Tuning a nanobody against the toxin HigB

The target is HigB from Desulfovibrionales, an mRNA-cleaving bacterial toxin. The site lies mainly on its beta strands and neighbouring loops.

Target sequence: MAGMNVLSRKTLNCYCEKYAEARGNLLAWYDLVSKKRYANHAELKKDFPSADHIGGTRYVFNIKGNNFRLIVWIRFEVGQMYVKWFGTHAEYDKIKAAEVPYDDPCH

Starting nanobody: QVQLQESGGGLVEAGGSLRLSCLGSGLTDRFFVMGWFRQAPGKEREFVASITKRGSSTNYADSVKGRFTISRDNAKNTVYLQMSSLKPEDTAVYYCAGFVDDDRLVWGQGTQVTVSS

This is the structural model for those sequences.
């Protein structure tokens, strides 16, 4: 398998429409993770030093510096990433990141 | 208790078609993404296809794009994988999987698909 399977590009495209100023950075994140298989968090942090484990299988990435947060479920053993939530830093401060349910931006 | 049960596997000739079904029980309305994986002997389990709860978003492995279609019938708690133009390299045990909001990944027991040349 060439890289992580990200569920889904459609979800990311909808976030790009909602947060146009983050589009380039979010799609760059997608391009990087879909081209490389990560076996664990340590390998992930080599490419994404600011990525943090926030509980269970949930990880958070900084997108466009500190301006945006991306919450992703990661199953390293099967190479799966699932985009759970994306928003501004201010929006992130208002949620419980370890418990946030799936956000559906494609409405 | 959440459980997934695959069916529809079997022996099919190359170029043929087969439809797999995955019946969910328990908390199936909590599966926000469901999908199919496969594992050939001596190989790692690989992603095949996934579909969101509403069915509005699908994703496919490059190796199956254009040949396989995933669909979902929420009223029947069932996810389908329609496989067409089957090749011998599609031979594998096919597993249904579901992602639940509490970070659980639930697997079915698998169904064998064998494509003869």
């Amino acid at each position: 398998m060439a890289g992580m399977n990200v569920l889904s590009r459609k979800t990311l495209n909808c976030y790009c429409e909602k947060y146009a100023e983050a589009r380039g950075n979010l799609l760059a994140w997608y391009d990087l993770v879909s081209k490389k298989r990560y076996a664990n968090h340590a390998e992930l942090k080599k490419d994404f030093p600011s990525a943090d484990h926030i509980g269970g299988t949930r990880y958070v990435f900084n997108i466009k510096g500190n301006n945006f947060r991306l919450i992703v479920w990661i199953r390293f053993e099967v190479g799966q990433m699932y985009v759970k939530w994306f928003g501004t830093h201010a929006e992130y401060d208002k949620i419980k990141a370890a418990e946030v349910p799936y956000d559906d931006p494609c409405h | 208790q959440v459980q997934l049960q695959e069916s529809g596997g079997g022996l099919v000739e190359a170029g043929g078609s087969l439809r797999l079904s995955c019946l969910g029980s328990g908390l199936t309305d909590r599966f926000f993404v469901m999908g199919w994986f496969r594992q050939a002997p001596g190989k790692e389990r690989e992603f095949v296809a996934s579909i969101t709860k509403r069915g509005s978003s699908t994703n496919y492995a490059d190796s199956v794009k254009g040949r396989f279609t995933i669909s979902r019938d929420n009223a029947k708690n069932t996810v389908y994988l329609q496989m067409s133009s089957l090749k011998p390299e599609d031979t594998a045990v096919y597993y249904c999987a579901g992602f639940v909001d509490d970070d659980r990944l639930v697997w079915g027991q698998g169904t064998q698909v064998t494509v003869s040349s």

Numbering runs sequentially along each chain, not by an antibody scheme. The target offers an aromatic patch at Trp73 and Tyr82, positive charges at Lys10, Arg58, Arg75 and Lys84, and a strand running through Asn5 to Ser8. Every structure here, and every gain, loss or tie, is a computed estimate rather than a measurement. Each step mutates the best nanobody so far, called the parent sequence.

What does F32M do to CDR1, where Phe32 rests against the target's Trp73 and Tyr82? The mutation is predicted to be damaging. No reliable binding pose emerges, perhaps because a flexible methionine cannot replace a flat ring against two aromatics.

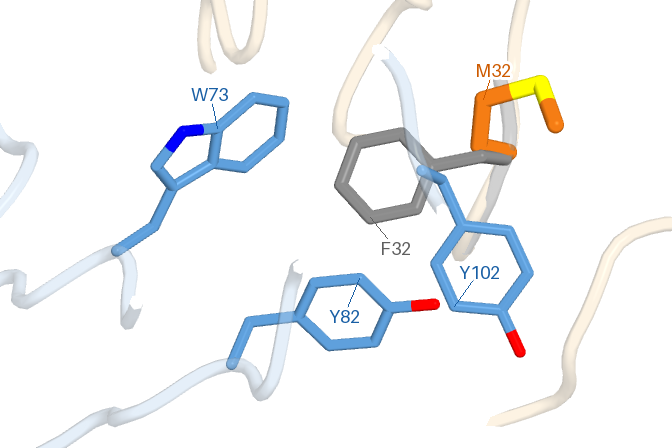
F32M overlaid on the parent's pose near target Trp73, Tyr82 and Tyr102, with the old side chain gray, the new one orange and target residues blue. Each close-up shows one of several predicted models, with close polar atoms joined by dashes; some don't hold up in repeat predictions, and the text doesn't count them.

How does L105Y fare in CDR3, where Leu105 lies against the target's Arg75? It is predicted to be damaging, and the model cannot place the variant with confidence. Tyrosine may be too bulky here.

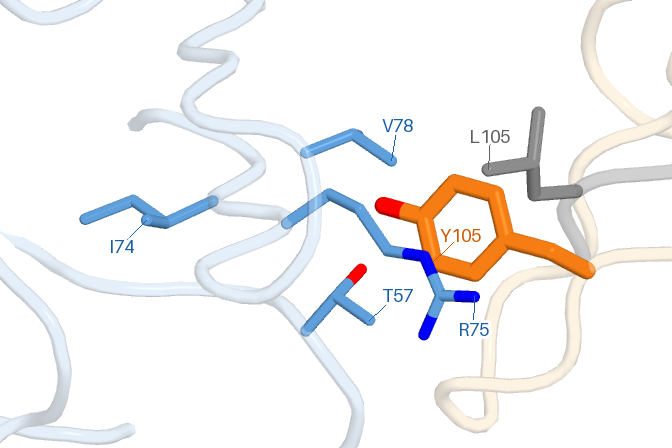
L105Y with target Thr57, Ile74, Arg75 and Val78.

What about V33E+V100Y+D103Y? Val33 in CDR1 contacts the target's Tyr82. In CDR3, Val100 grazes target Trp73, while Asp103 packs and hydrogen-bonds with that residue and forms a salt bridge to target Arg58. The prediction is a damaging one, with no dependable pose. A charge at a hydrophobic contact, added bulk or the missing salt bridge could each be responsible.

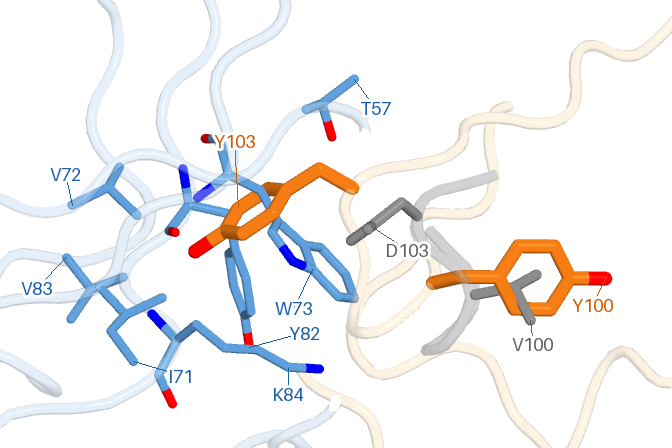
D103Y and V100Y overlaid on the parent's pose near target Thr57, Trp73, Tyr82 and Lys84.

What follows from R54Q+D101L+D103I? Arg54 in CDR2 brushes the target's Asp104, Asp101 in CDR3 lightly touches its Arg58, Trp73 and Lys84, and Asp103 holds the salt bridge. The set is predicted to be damaging, and the pose is uncertain. Three charges that complement the target vanish together, so none can be singled out.

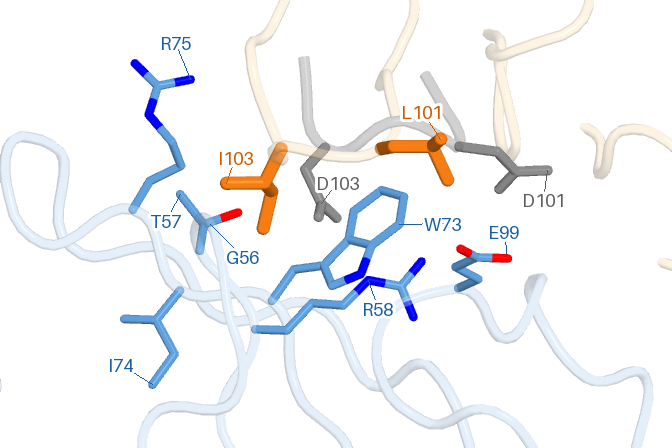
D103I and D101L with target Thr57, Arg58, Trp73 and Arg75.

How does F32L treat Phe32's contact with the target's Trp73 and Tyr82? Leucine is predicted to be damaging, again without a trustworthy pose. Since methionine also falls short, the aromatic ring probably matters beyond hydrophobicity alone.

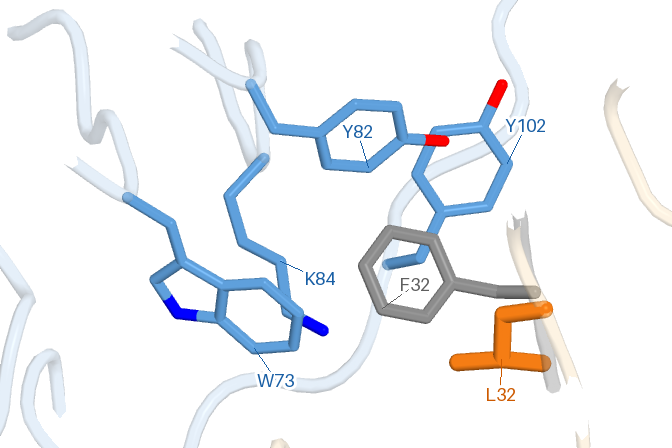
F32L overlaid on the parent's pose near target Trp73, Tyr82, Lys84 and Tyr102.

Where does T52I+G55D+D101E lead? In CDR2, Thr52 skims the target's Tyr82 and Gly55 has no stable partner, while Asp101 in CDR3 sits loosely by target Arg58, Trp73 and Lys84. The combination is predicted to be strongly advantageous and becomes the parent sequence. Asp55 forms a salt bridge with target Lys10, Ile52 grazes target Leu7 and Ser8, and Glu101 just reaches target Trp73. The nanobody's Arg54 settles against target Asp104, though its Ser57 loses a hydrogen bond to target Ser8. The new charge pair may help, but the three mutations share the credit.

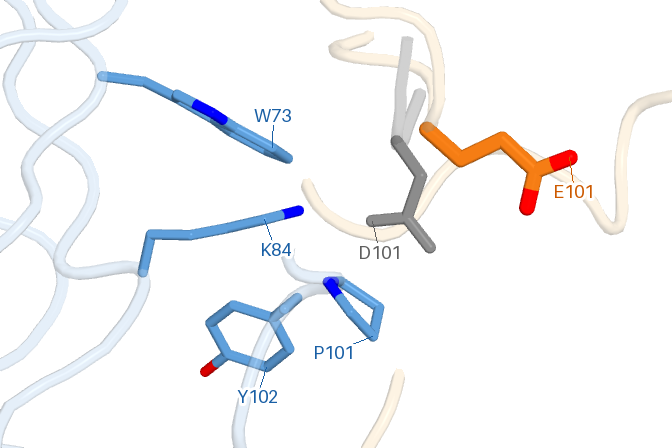
D101E with target Trp73, Lys84, Pro101 and Tyr102.

What comes of R54Y+S57W+D103M? Arg54 now forms a salt bridge with the target's Asp104, Ser57 brushes its Lys10, and Asp103 engages its Arg58, Trp73 and Arg75. Severe damage is predicted, and no convincing pose is found. Removing two salt bridges while adding a large ring offers several possible causes.

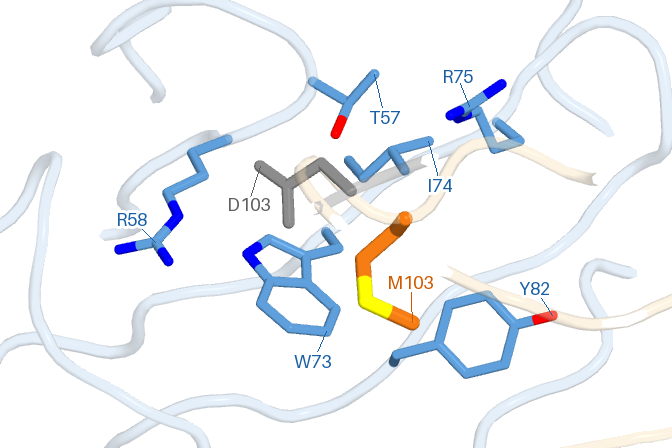
D103M overlaid on the parent's pose near target Arg58, Trp73 and Arg75.

What does L105V do, shortening the leucine that leans on the target's Arg75? It is predicted to be advantageous and is carried forward. Val105 only grazes target Arg75, Glu77 and Val78, but other contacts shift. The nanobody's Ser50 hydrogen-bonds to target Asn5, its Ile52 meets target Tyr82, and its Phe99 meets target Val78. Packing is lost between its Phe32 and target Tyr102, and between its Asp103 and target Trp73. Taken with the tyrosine result, this suggests that less bulk lets the nanobody seat better.

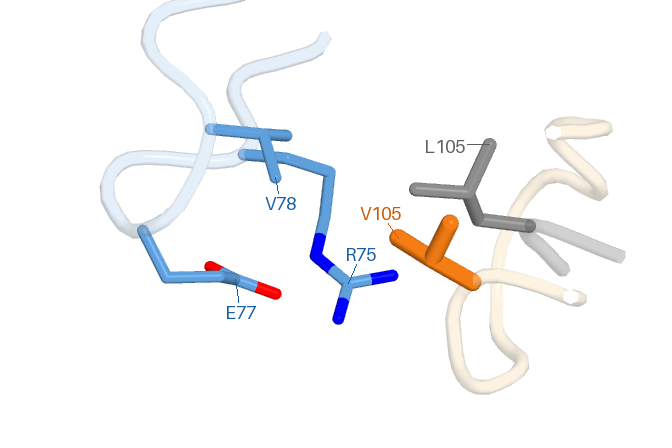
L105V with target Arg75, Glu77 and Val78.

How does S50T+D102N+R104L compare? Ser50 in CDR2 hydrogen-bonds to the target's Asn5. In CDR3, Asp102 bonds to the side chain and backbone of target Thr57, and Arg104 skims target Arg75. The trio is predicted to be highly damaging. Thr50 and Leu104 keep the old contacts, and Arg54 gains a bond to target Tyr82, but Asn102 lets go of target Thr57 and Glu101 stops packing on target Trp73. The lost Thr57 bonds are a plausible, unproven cause.

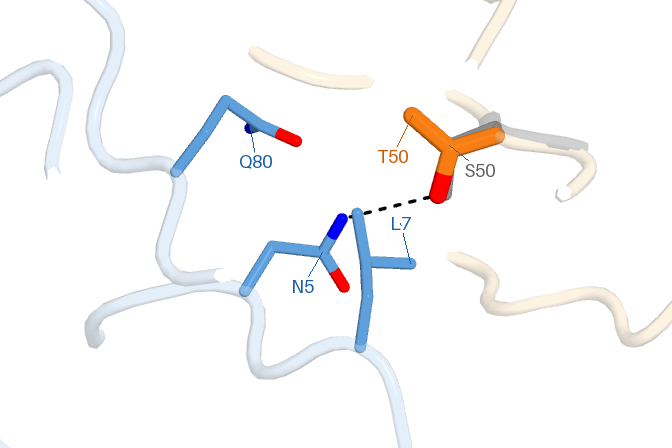
S50T with target Asn5, Leu7 and Gln80.

And R104P alone, at that glancing contact between Arg104 and the target's Arg75? Proline is predicted to be advantageous and joins the parent sequence. The contacts stay the same and do not explain the gain. Proline may stiffen CDR3, or it may help to remove a positive charge near the target's arginine.

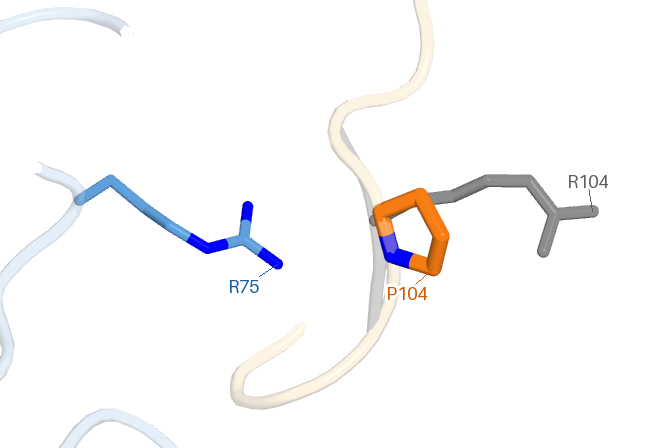
R104P with target Arg75.

What is the effect of N59D in CDR2, where Asn59 hydrogen-bonds to the target's Asn5 and Val6 backbone and rests on its Leu7? Despite the similar shape, it is predicted to be very damaging. Asp59 only brushes those residues, and the nanobody's Ser50 loses its bond to target Asn5, although Phe32 regains target Tyr102. Aspartate lacks the amide's hydrogen-bond donor, which this strand probably needs.

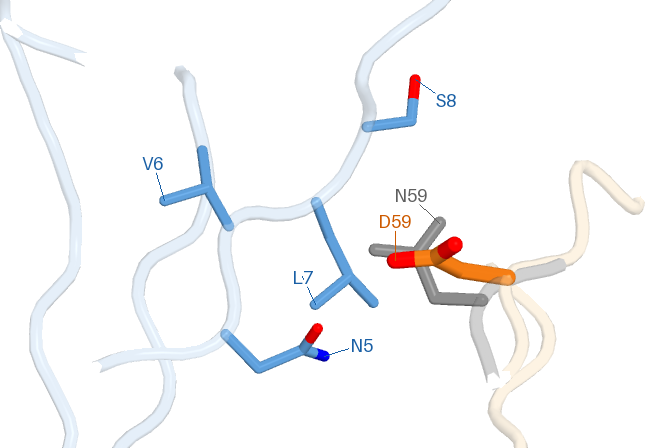
N59D with target Asn5, Val6, Leu7 and Ser8.

What happens with S50A+R54E+D103Q? Ser50 bonds to the target's Asn5, Arg54 lies on its Tyr102 and Asp104, and Asp103 now makes only a backbone hydrogen bond with its Arg75. The predicted result is heavily damaging. Gln103 keeps that bond, Ala50 trades target Asn5 for packing on Leu7, and Glu54 retains only target Tyr102. The nanobody's Asp55 bonds to that tyrosine but comes close to the like-charged target Asp104, and its Glu101 loses backbone bonds to target Thr57 and Trp73. Repulsion may contribute, though no mutation is isolated.

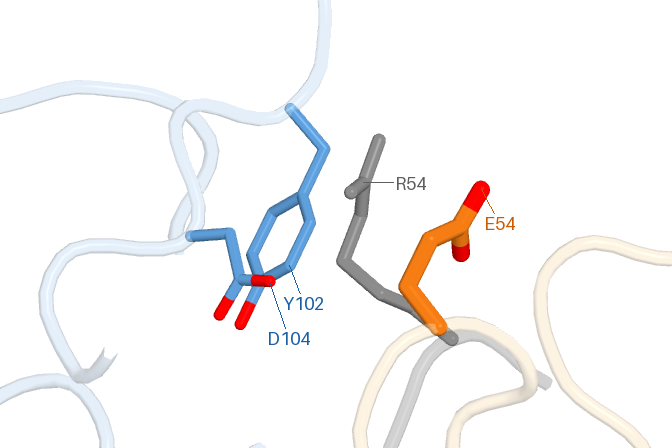
R54E with target Tyr102 and Asp104.

What does R54N by itself do to Arg54's hold on the target's Tyr102 and Asp104? It is predicted to be severely damaging. Asn54 merely grazes target Tyr82 and Tyr102, and the nanobody's Val33 stops packing on Tyr82. Arginine's reach and positive charge seem to suit this loop, consistent with the earlier variants that replace it.

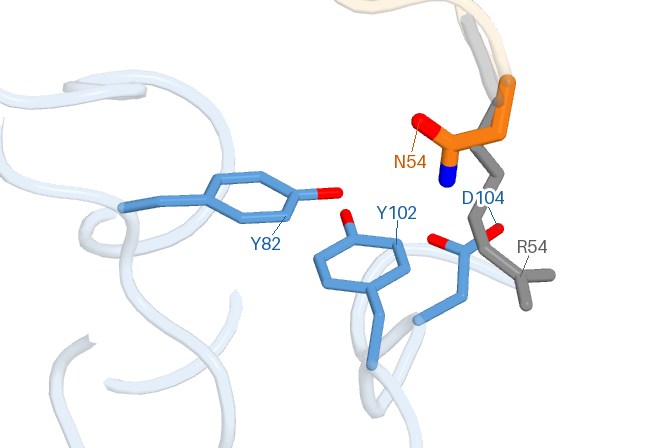
R54N with target Tyr82, Tyr102 and Asp104.

Does T28I matter, at a CDR1 threonine with no lasting target contact? The mutation is predicted to be tolerated, leaving the design about level, and the parent sequence keeps threonine. Ile28 finds no partner either, which likely explains the tie.

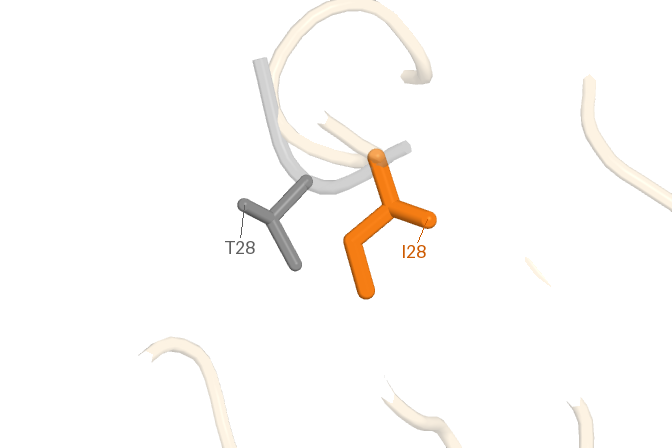
T28I, with no target residue near enough to draw.

What about V100E, where Val100 now lightly touches the target's Arg75? A large damaging effect is predicted. Glu100 makes a backbone hydrogen bond with that arginine but no salt bridge. Meanwhile the nanobody's Val33 loses target Tyr82 and its framework Phe37 loses target Gln80. Valine may support a CDR3 shape that other contacts rely on.

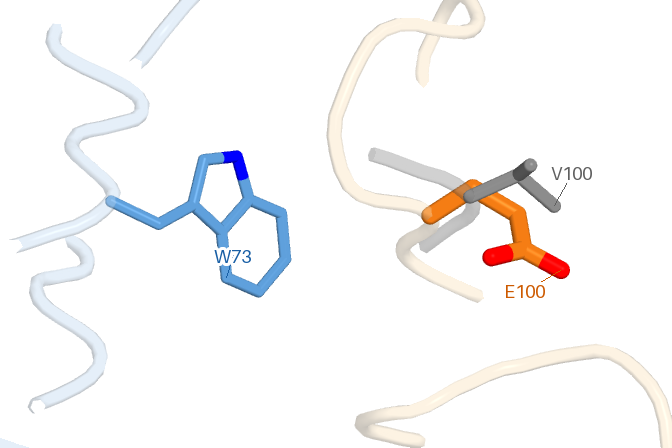
V100E with target Trp73.

How does E101N turn out? In the current parent sequence, Glu101 forms salt bridges with the target's Arg58 and Lys84, makes backbone hydrogen bonds with its Thr57 and Trp73, and packs on Trp73. Asparagine is predicted to be highly damaging. A backbone bond to target Arg75 replaces this whole network. The nanobody's Phe99 shifts from target Trp73 to Arg75, and its Arg54 leaves target Asp104. A short, neutral side chain presumably cannot bridge the two positive charges.

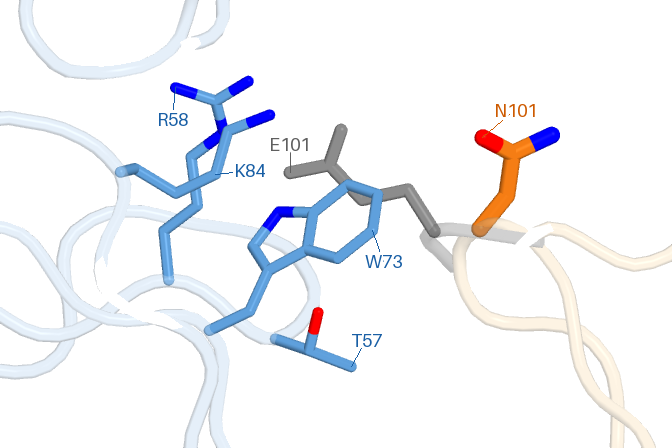
E101N with target Thr57, Arg58, Trp73 and Lys84.

What does F99L do in CDR3, where Phe99 spans the target's Trp73, Val78 and Gln80? It is predicted to be strongly damaging. Leu99 keeps target Trp73 and Gln80 but misses Val78, and the nanobody's Arg54 comes away from target Asp104. The broader ring probably fills this surface better.

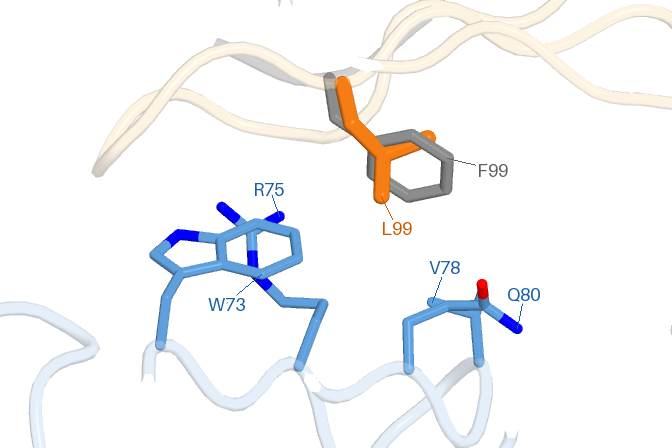
F99L with target Trp73, Arg75, Val78 and Gln80.

The best design overall carries T52I+G55D+D101E+R104P+L105V. It is predicted to be far better than the starting nanobody, with a confidently modelled interface.

Final nanobody: QVQLQESGGGLVEAGGSLRLSCLGSGLTDRFFVMGWFRQAPGKEREFVASIIKRDSSTNYADSVKGRFTISRDNAKNTVYLQMSSLKPEDTAVYYCAGFVEDDPVVWGQGTQVTVSS

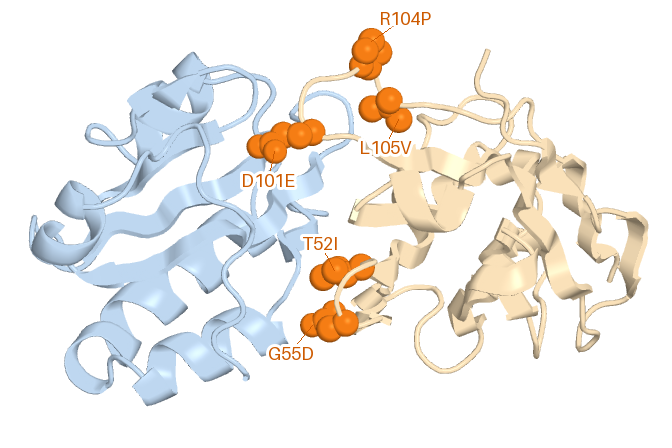
The final complex, with the target pale blue, the nanobody pale orange and the side chains that differ from the start as orange spheres.

The predictions favor a hydrophobic centre, with the nanobody's Phe32 and Phe99 against the target's Trp73 and its neighbours. The nanobody's Val33 and Ile52 cover target Leu7 and Tyr82, while its framework Phe37 and Trp107 rest on target Val78.

Around that centre they favor well-matched polar groups. The nanobody's Glu101 bridges target Arg58 and Lys84, its Asp102 bonds to target Thr57, and its Arg54 reaches target Tyr102 and Asp104. Its neutral Ser50 and Asn59 engage target Asn5. Near target Arg75, the compact Pro104 and Val105 are preferred. Asp55 is retained, but its salt bridge to target Lys10 does not persist in the final model.

On the nanobody, the predictions argue against aliphatic replacements for Phe32 or Phe99, a bulky residue at 105, an acid at 59 or 100, and a short neutral side chain at 54 or 101.